# Designing a nanobody against an Agrobacterium DUF7352 protein

The starting design is a 126-residue nanobody (VHH), and the model cannot place it on its target with any confidence. That target is a DUF7352 domain-containing protein from Agrobacterium, possibly represented here by a single domain. Every structure and outcome below is computed, and none has been measured.

Target: MAIAVHKQSIDLNKDVQSDSTVTLKLPPWSEILAIAEQEVGSGRLAVWYRCNPGLPSDCDRTIHVVGIGHPCPPKVKARYISTILLHGGSLVLHFFEEAA

Starting nanobody: EVQLLESGGGLVQAGDSLRLSCAASGRSFVLSRMGWFRQAPGKEREFVAAIEMFGPSTYYADSVKGRFTISRDNAKNTVYLQMNSLKPEDTAIYYCAALTRDSYSTTMYPSEVDYWGQGTQVTVSS

The predicted pose of the binder on its target:
């Protein structure tokens, strides 16, 4: 099966836990490529990833949502994914994936 | 646009507890730092407590640490202030506040607040 780019969604208003994390279920060995807001102002984000689409999406992947001035996961424990600008640029969120 | 509506104020005696609620309507509650301020007659509005977007990071004025607890229920778009061991100097109008912009401060200054509630009166008699 050829490797493909697939997409899942995060709703910032519903899916972010009180510890500022989101858990996604992806196929084994997937690579998260980017996170961005699909529709400006919606708070709904797209997460693009490379995967083998023949494998089931049953691996948990934890993403940290980090605001300016907030604690950031150490580099050894997290990989940077994306930065998004919200509210016309007045609110900036950074996204890091927790290392396995 | 965010609208904030406080409730739970009233008249109590020193040593009593009260729980204030702030219901938020409109968008971006989860993406907001929420806070409580209070204003006694003839005084400036002062910071009481704040809670970061999502939670669980909280911040308190020294005068209320250990007695007051701020919390949020993101599913209900509601922020709470649990006030224990109330003193007469806690008498004030309590205002809910929302900050929807970045801030490097761990507290909130009145000038940073994007949206205010209309306030709820708390009166603590001796």
């Amino acid at each position: 099966m050829a490797i493909a780019v697939h997409k899942q969604s995060i709703d910032l208003n519903k899916d972010v836990q009180s510890d500022s994390t989101v858990t996604l279920k992806l196929p084994p060995w997937s690579e998260i490529l980017a996170i961005a807001e699909q529709e400006v102002g919606s708070g709904r984000l797209a997460v693009w990833y490379r995967c083998n689409p023949g494998l089931p999406s049953d691996c948990d992947r934890t993403i940290h949502v980090v605001g300016i001035g907030h604690p950031c996961p150490p580099k050894v424990k997290a990989r940077y994914i994306s930065t998004i600008l919200l509210h016309g640029g007045s609110l900036v969120l950074h996204f890091f994936e927790e290392a396995a | 646009e965010v609208q904030l509506l406080e409730s739970g104020g009233g008249l109590v005696q020193a040593g009593d507890s009260l729980r204030l609620s702030c219901a938020a309507s409109g968008r971006s509650f989860v993406l907001s730092r929420m806070g409580w301020f209070r204003q006694a007659p003839g005084k400036e509005r002062e910071f009481v407590a704040a809670i970061e977007m999502f939670g669980p990071s909280t911040y308190y004025a020294d005068s209320v640490k250990g007695r007051f607890t701020i919390s949020r229920d993101n599913a209900k778009n509601t922020v709470y202030l649990q006030m224990n061991s109330l003193k007469p100097e806690d008498t004030a109008i309590y205002y809910c506040a929302a900050l929807t912009r970045d801030s490097y401060s761990t507290t909130m200054y009145p000038s940073e607040v994007d949206y205010w509630g209309q306030g709820t009166q708390v009166t603590v008699s001796s």

Residues are numbered sequentially along each chain, without an antibody numbering scheme. Mutations are always in the nanobody, and each variant is made from and compared with the template, the best design so far.

## Variant 1: R101L

Against the target, R101L in CDR3 makes for a worse predicted binder. It trades a positive charge for a hydrophobic side chain, but neither version docks reliably, so contacts cannot explain the decline.

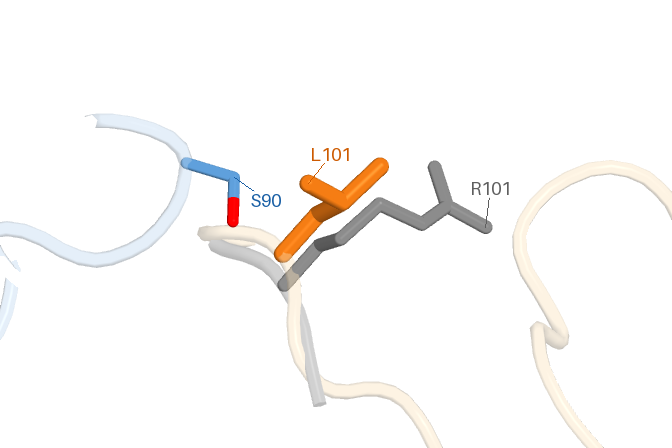
R101L near target Ser90, with the old side chain in gray, the new one in orange and target residues in blue. Dashes in these pictures mark polar contacts in a single prediction; the text counts only contacts that most of the models share.

## Variant 2: M53H

Grafting M53H onto the template loosens its predicted grip. A polar ring replaces flexible methionine in CDR2, and the complex remains too uncertain to show why this hurts.

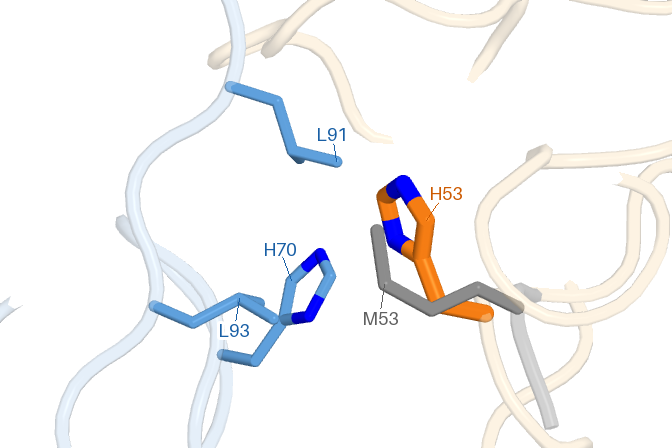
M53H with target His70, Leu91 and Leu93.

## Variant 3: S28D, R101L, Y104W

If you make S28D, R101L and Y104W together, predicted binding goes down. CDR1 gains a negative charge, while CDR3 loses a positive one and receives a larger ring. No dependable interface emerges to explain the result.

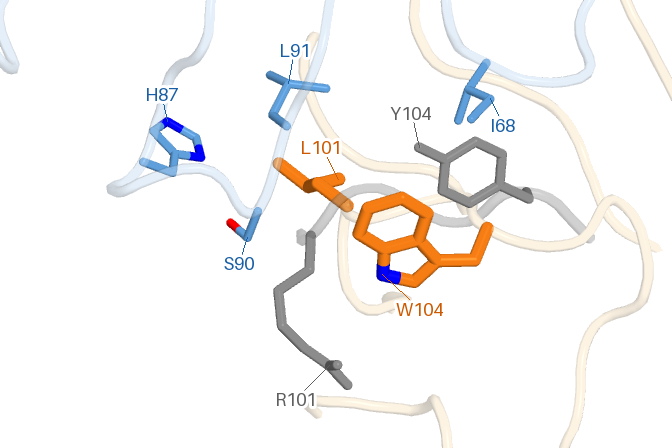
Y104W and R101L with target Ile68, His87, Ser90 and Leu91, the old binder laid onto the new pose.

## Variant 4: R101F

R101F is predicted to disfavor complex formation. An aromatic ring, like leucine before it, is a poorer occupant of this CDR3 position than arginine, and the docking stays unresolved.

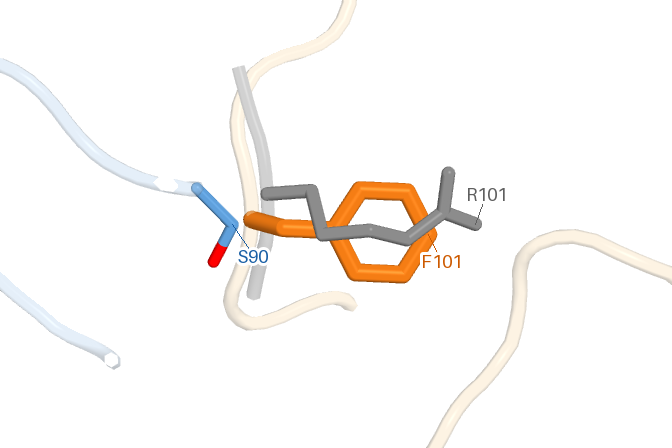
R101F near target Ser90.

## Variant 5: D102R

D102R makes for a worse binder in the model. It reverses a CDR3 charge and lengthens the side chain, but there are no trustworthy contacts to compare.

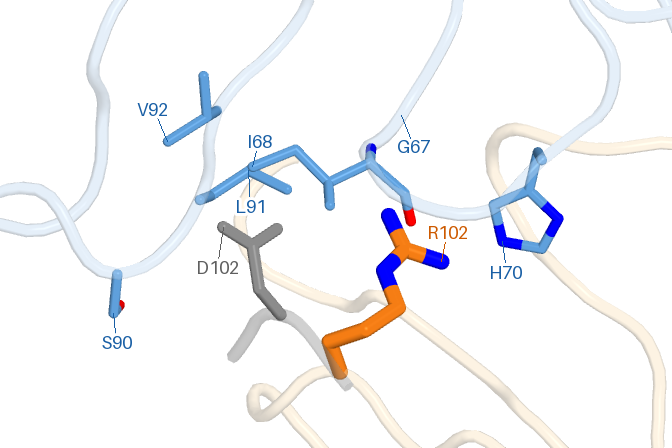
D102R with target Ile68, His70, Ser90, Leu91 and Val92.

## Variant 6: F29R

Introducing F29R greatly improves the template's predicted grip. The nanobody now settles into a defined position, with Arg29 of CDR1 resting against His87 in a target loop. Arginine offers a long aliphatic stem and a water-friendly tip, which may suit this polar neighbor better than phenylalanine does, although that contact hardly explains so large a change. This variant becomes the template.

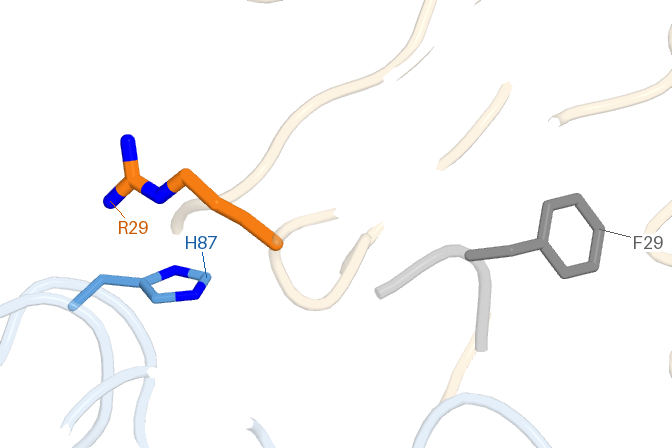
F29R beside target His87, the old binder laid onto the new pose.

## Variant 7: R27H, R29N, G55R

If you make R27H, R29N and G55R, predicted binding falls sharply. In the template, Arg27 brushes target Ser42 and Arg29 leans on His87, while Gly55 of CDR2 grazes target Ser20. The variant no longer docks convincingly. Shortening Arg29 or crowding position 55 could be responsible, but the mutations cannot be separated.

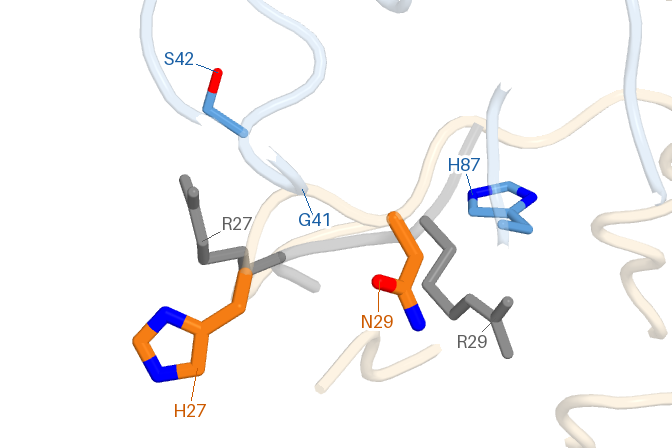
R27H and R29N with target Gly41, Ser42 and His87.

## Variant 8: L31H, M53W, G55A

Together, L31H, M53W and G55A are expected to favor complex formation. Leu31 in CDR1 only skims Asn13, in a target helix, whereas His31 sits against it and hydrogen-bonds to it through both side chain and backbone. In CDR2, Met53 and Gly55 make only glancing contact with target Ser20. Their replacements do more: Trp53 lies against Asn13 and hydrogen-bonds to its backbone, and Ala55 meets target His70.

The nanobody's Phe54 also gains a backbone hydrogen bond to target Ser20, while its Ser32 leaves target Leu91 and its Arg72 leaves target Ser18. Rings with a hydrogen-bonding nitrogen plausibly suit Asn13, but no single mutation can take the credit. All three enter the template.

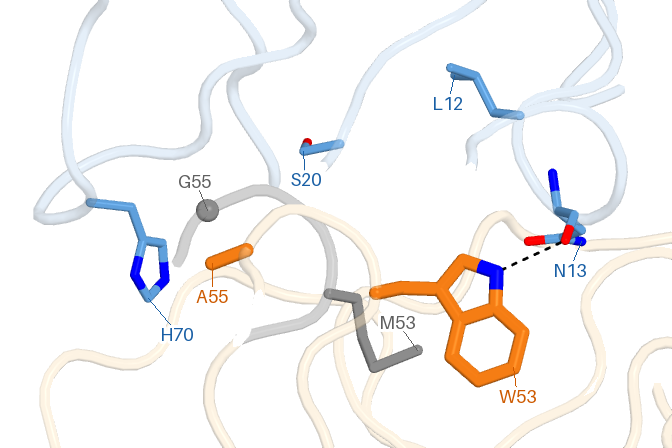
M53W and G55A with target Leu12, Asn13, Ser20 and His70.

## Variant 9: R29V, F54G, Y104R

Against the target, R29V, F54G and Y104R make for a far worse predicted binder. The template's Phe54 nestles among target Leu12, Val16, Val65 and Leu93, a hydrophobic patch that glycine has no side chain to fill. Arg29 touches target His87 and makes a backbone hydrogen bond to Asn13, and Tyr104 rests on target Ile68. With all three replaced, the model finds no reliable placement.

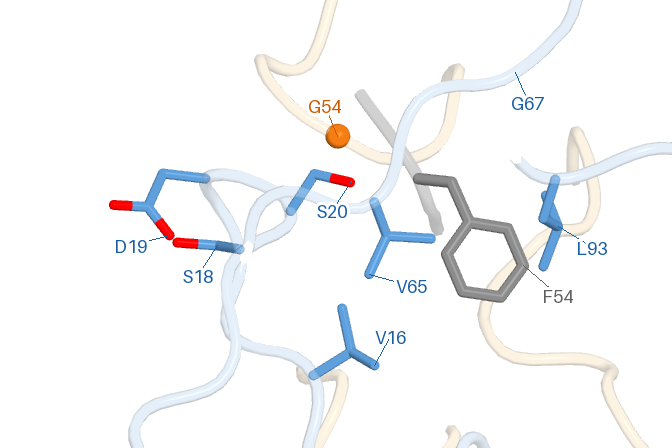
F54G with target Val16, Ser20, Val65 and Leu93.

## Variant 10: H31S, F54I, R101S

Grafting H31S, F54I and R101S onto the template greatly loosens its modelled grip. The docking becomes uncertain, and with it the contacts of His31 with target Asn13, Phe54 with the hydrophobic patch, and Arg101 with target Ser90. Isoleucine is nonpolar but may not fill the space of a flat ring, though the two serines could equally be to blame.

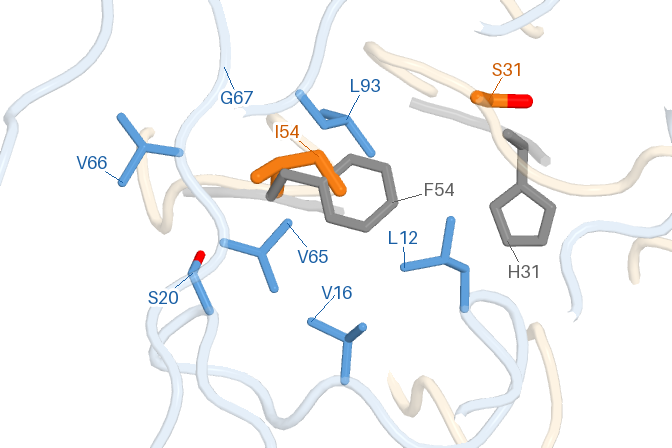
F54I and H31S with target Leu12, Val16, Ser20, Val65 and Leu93.

## Variant 11: D102V

If you make D102V, predicted binding drops steeply. Asp102 of CDR3 lies against target Ile68 and Leu91, pairs backbone to backbone with Ser90, and hydrogen-bonds through its side chain to the backbone of Val92. Valine keeps the Ser90 and Leu91 contacts but loses the others. Elsewhere, the nanobody's Thr100 loses its backbone bond to target His87, while its Asn74 gains contact with target Val16.

Despite the hydrophobic neighbors, this position seems to need a polar group for the target strand's backbone, and valine has none.

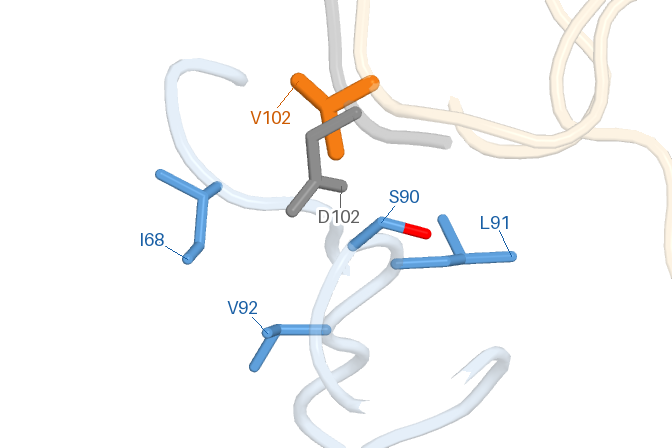
D102V with target Ile68, Ser90, Leu91 and Val92.

## Variant 12: S28R

S28R is predicted to favor complex formation. Ser28 in CDR1 makes only slight contact with target Asn13, Gly41 and Ser42, whereas Arg28 lies firmly against Gly41. Glycine leaves the loop's backbone exposed, and the longer side chain probably covers it better. S28R is carried into the template.

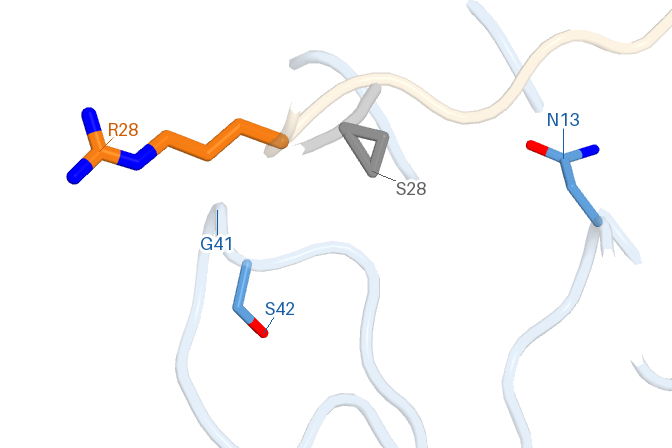
S28R with target Asn13, Gly41 and Ser42.

## Variant 13: R28N, W53T, F54W

R28N, W53T and F54W make for a much worse binder in the model. Asn28 still meets target Gly41 and adds a hydrogen bond to its backbone, but Thr53 gives up the tryptophan's hold on target Asn13. Trp54 occupies the hydrophobic patch without keeping the backbone bond to target Ser20.

The nanobody's Val30, Arg72 and Asn74 gain hydrogen bonds, yet Arg29 leaves target His87 and Val30 leaves target Leu86 and Leu91. The new bonds apparently cannot make up for the lost packing.

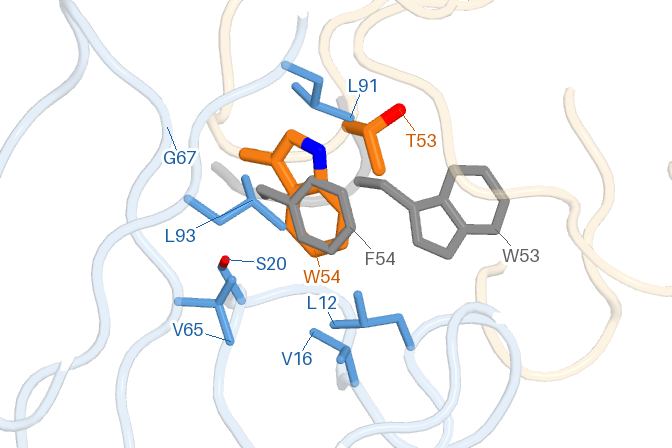
F54W and W53T with target Leu12, Val16, Ser20, Val65 and Leu93.

## Variant 14: H31Q, F54N, T100S

Adding H31Q, F54N and T100S to the template severely weakens its predicted grip. His31 holds target Asn13, Phe54 fills the hydrophobic patch and Thr100 bonds through its backbone to target His87, but the variant has no dependable docking. Polar asparagine is a poor chemical match for that patch, although its effect is not isolated.

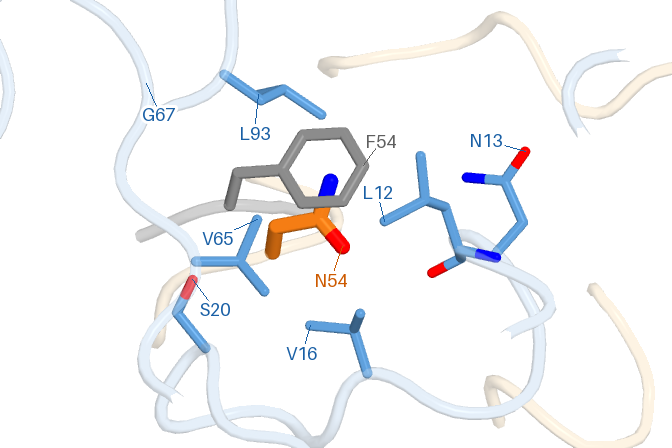
F54N with target Leu12, Val16, Val65 and Leu93, the variant laid onto the earlier design's pose.

## Variant 15: V30K

If you make V30K, predicted binding stays about the same. Val30 in CDR1 contacts target Leu12, Gly43, Leu86 and Leu91. Lysine gives up the last two, but reaches Asn13 and forms a salt bridge with Asp11, keeping the backbone bond to His87. In CDR2, Ala55 gains a backbone bond to target Ser20 and Pro56 meets target Asp19. Gains and losses seem to cancel, and the template keeps valine.

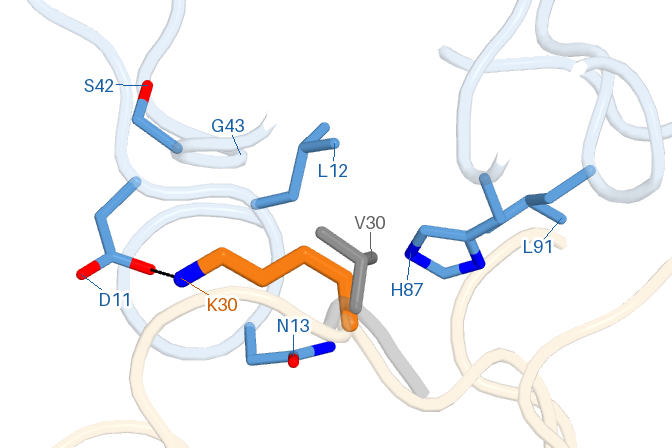
V30K with target Asp11, Leu12, Asn13, Gly43, His87 and Leu91.

## Variant 16: V30G, S103A, Y104F

V30G, S103A and Y104F are computed to disfavor complex formation. Gly30 hydrogen-bonds to target Asn13 and His87 but loses all of valine's packing. Ala103 lacks the backbone bond that Ser103 makes to target His70, while Phe104 still rests on target Ile68.

The nanobody's Arg29 swaps target His87 for a salt bridge with Asp11, and its Arg28 and Thr100 make new contacts with His87. The losses at positions 30 and 103 plausibly outweigh these gains.

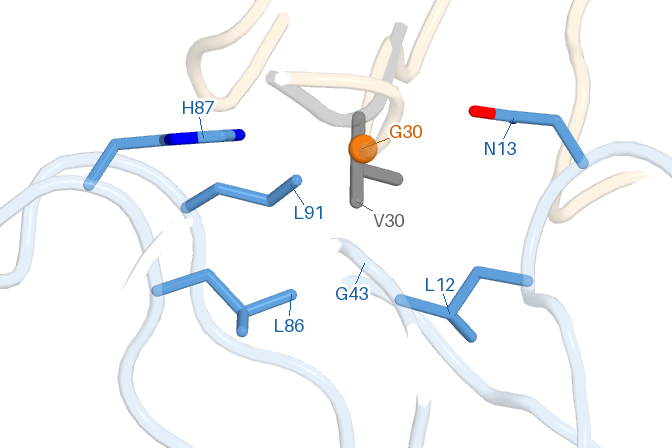
V30G with target Leu12, Asn13, Gly43, Leu86, His87 and Leu91.

## Variant 17: Y59W, T100R, D102S

Against the target, Y59W, T100R and D102S make for a far poorer predicted binder. Trp59 in CDR2, like the tyrosine, only grazes target His70. Arg100 engages target His87 with its side chain in place of threonine's backbone bond, and Arg29 loses that partner. Ser102 keeps the hydrogen bonds to target Ser90 and Val92 but no longer meets Ile68 or Leu91, and Ser103 releases target His70. Hydrogen bonding at position 102 may need the accompanying packing, though the other mutations cloud this inference.

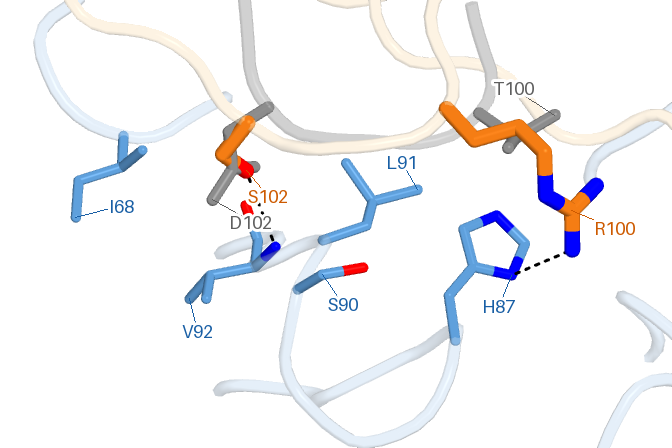
D102S and T100R with target Ile68, His87, Ser90, Leu91 and Val92.

## Variant 18: R101F

Grafting R101F onto the present template loosens its predicted grip, as it did in the starting design. Phenylalanine lies against target Ser90 just as arginine does, but the nanobody's Ser103 loses its backbone bond to target His70. The ring gains no new partner and may subtly disturb CDR3.

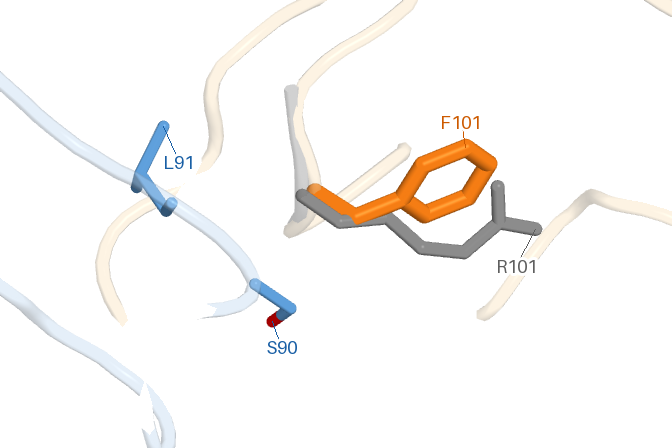
R101F with target Ser90 and Leu91.

## Variant 19: D102E

If you make D102E, predicted binding goes down. Glutamate preserves aspartate's charge and contacts and adds packing against target Val92, while the nanobody's Asn77 reaches target Lys14. However, the bond from Ser103 to target His70 disappears. The extra methylene group may push CDR3 out of its preferred fit.

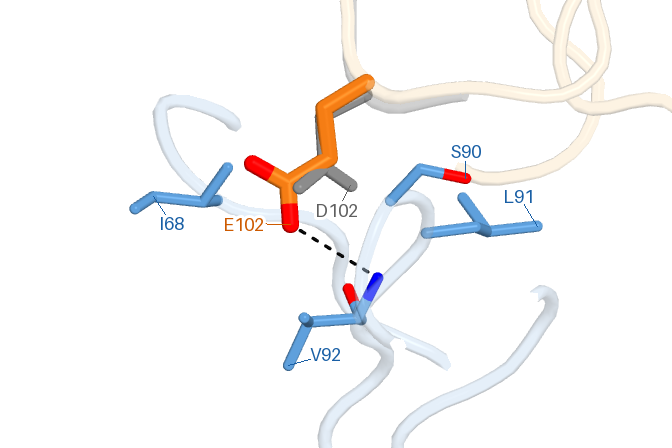
D102E with target Ile68, Ser90, Leu91 and Val92.

## The final design and what the target wants

The best design is variant 12, carrying S28R, F29R, L31H, M53W and G55A. It is predicted to bind far better than the start, with moderate confidence in the interface.

Final nanobody: EVQLLESGGGLVQAGDSLRLSCAASGRRRVHSRMGWFRQAPGKEREFVAAIEWFAPSTYYADSVKGRFTISRDNAKNTVYLQMNSLKPEDTAIYYCAALTRDSYSTTMYPSEVDYWGQGTQVTVSS

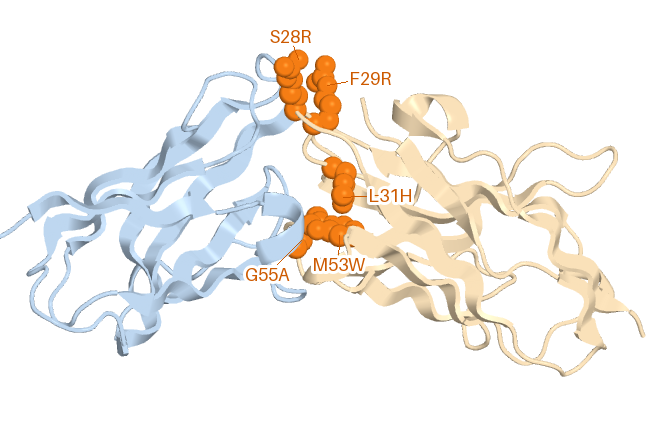
The final complex, with the target pale blue, the nanobody pale orange and side chains that differ from the start as orange spheres.

In CDR1, the predictions favor arginines at 28 and 29, against target Gly41 and His87, and each is supported by a single mutation. Position 30 seems to need a side chain that reaches target Leu12, with valine and lysine performing similarly. His31 and Trp53 of CDR2 supply hydrogen-bonding rings around target Asn13, and small Ala55 meets target His70, though these three are supported only as a group. Phe54 fills the patch of target Leu12, Val16, Val65 and Leu93. Every variant replacing it fares far worse, always alongside other mutations.

In CDR3, the predictions favor keeping Arg101 by target Ser90, the backbone bonds from Thr100 and Ser103 to target His87 and His70, and Tyr104 on target Ile68. Position 102 is best served by aspartate, which is short, polar and able to bond to the target strand while touching its hydrophobic side chains. The models argue against hydrophobic replacements at 101 or 102, a longer side chain at 102, and giving up close packing for extra polar contacts.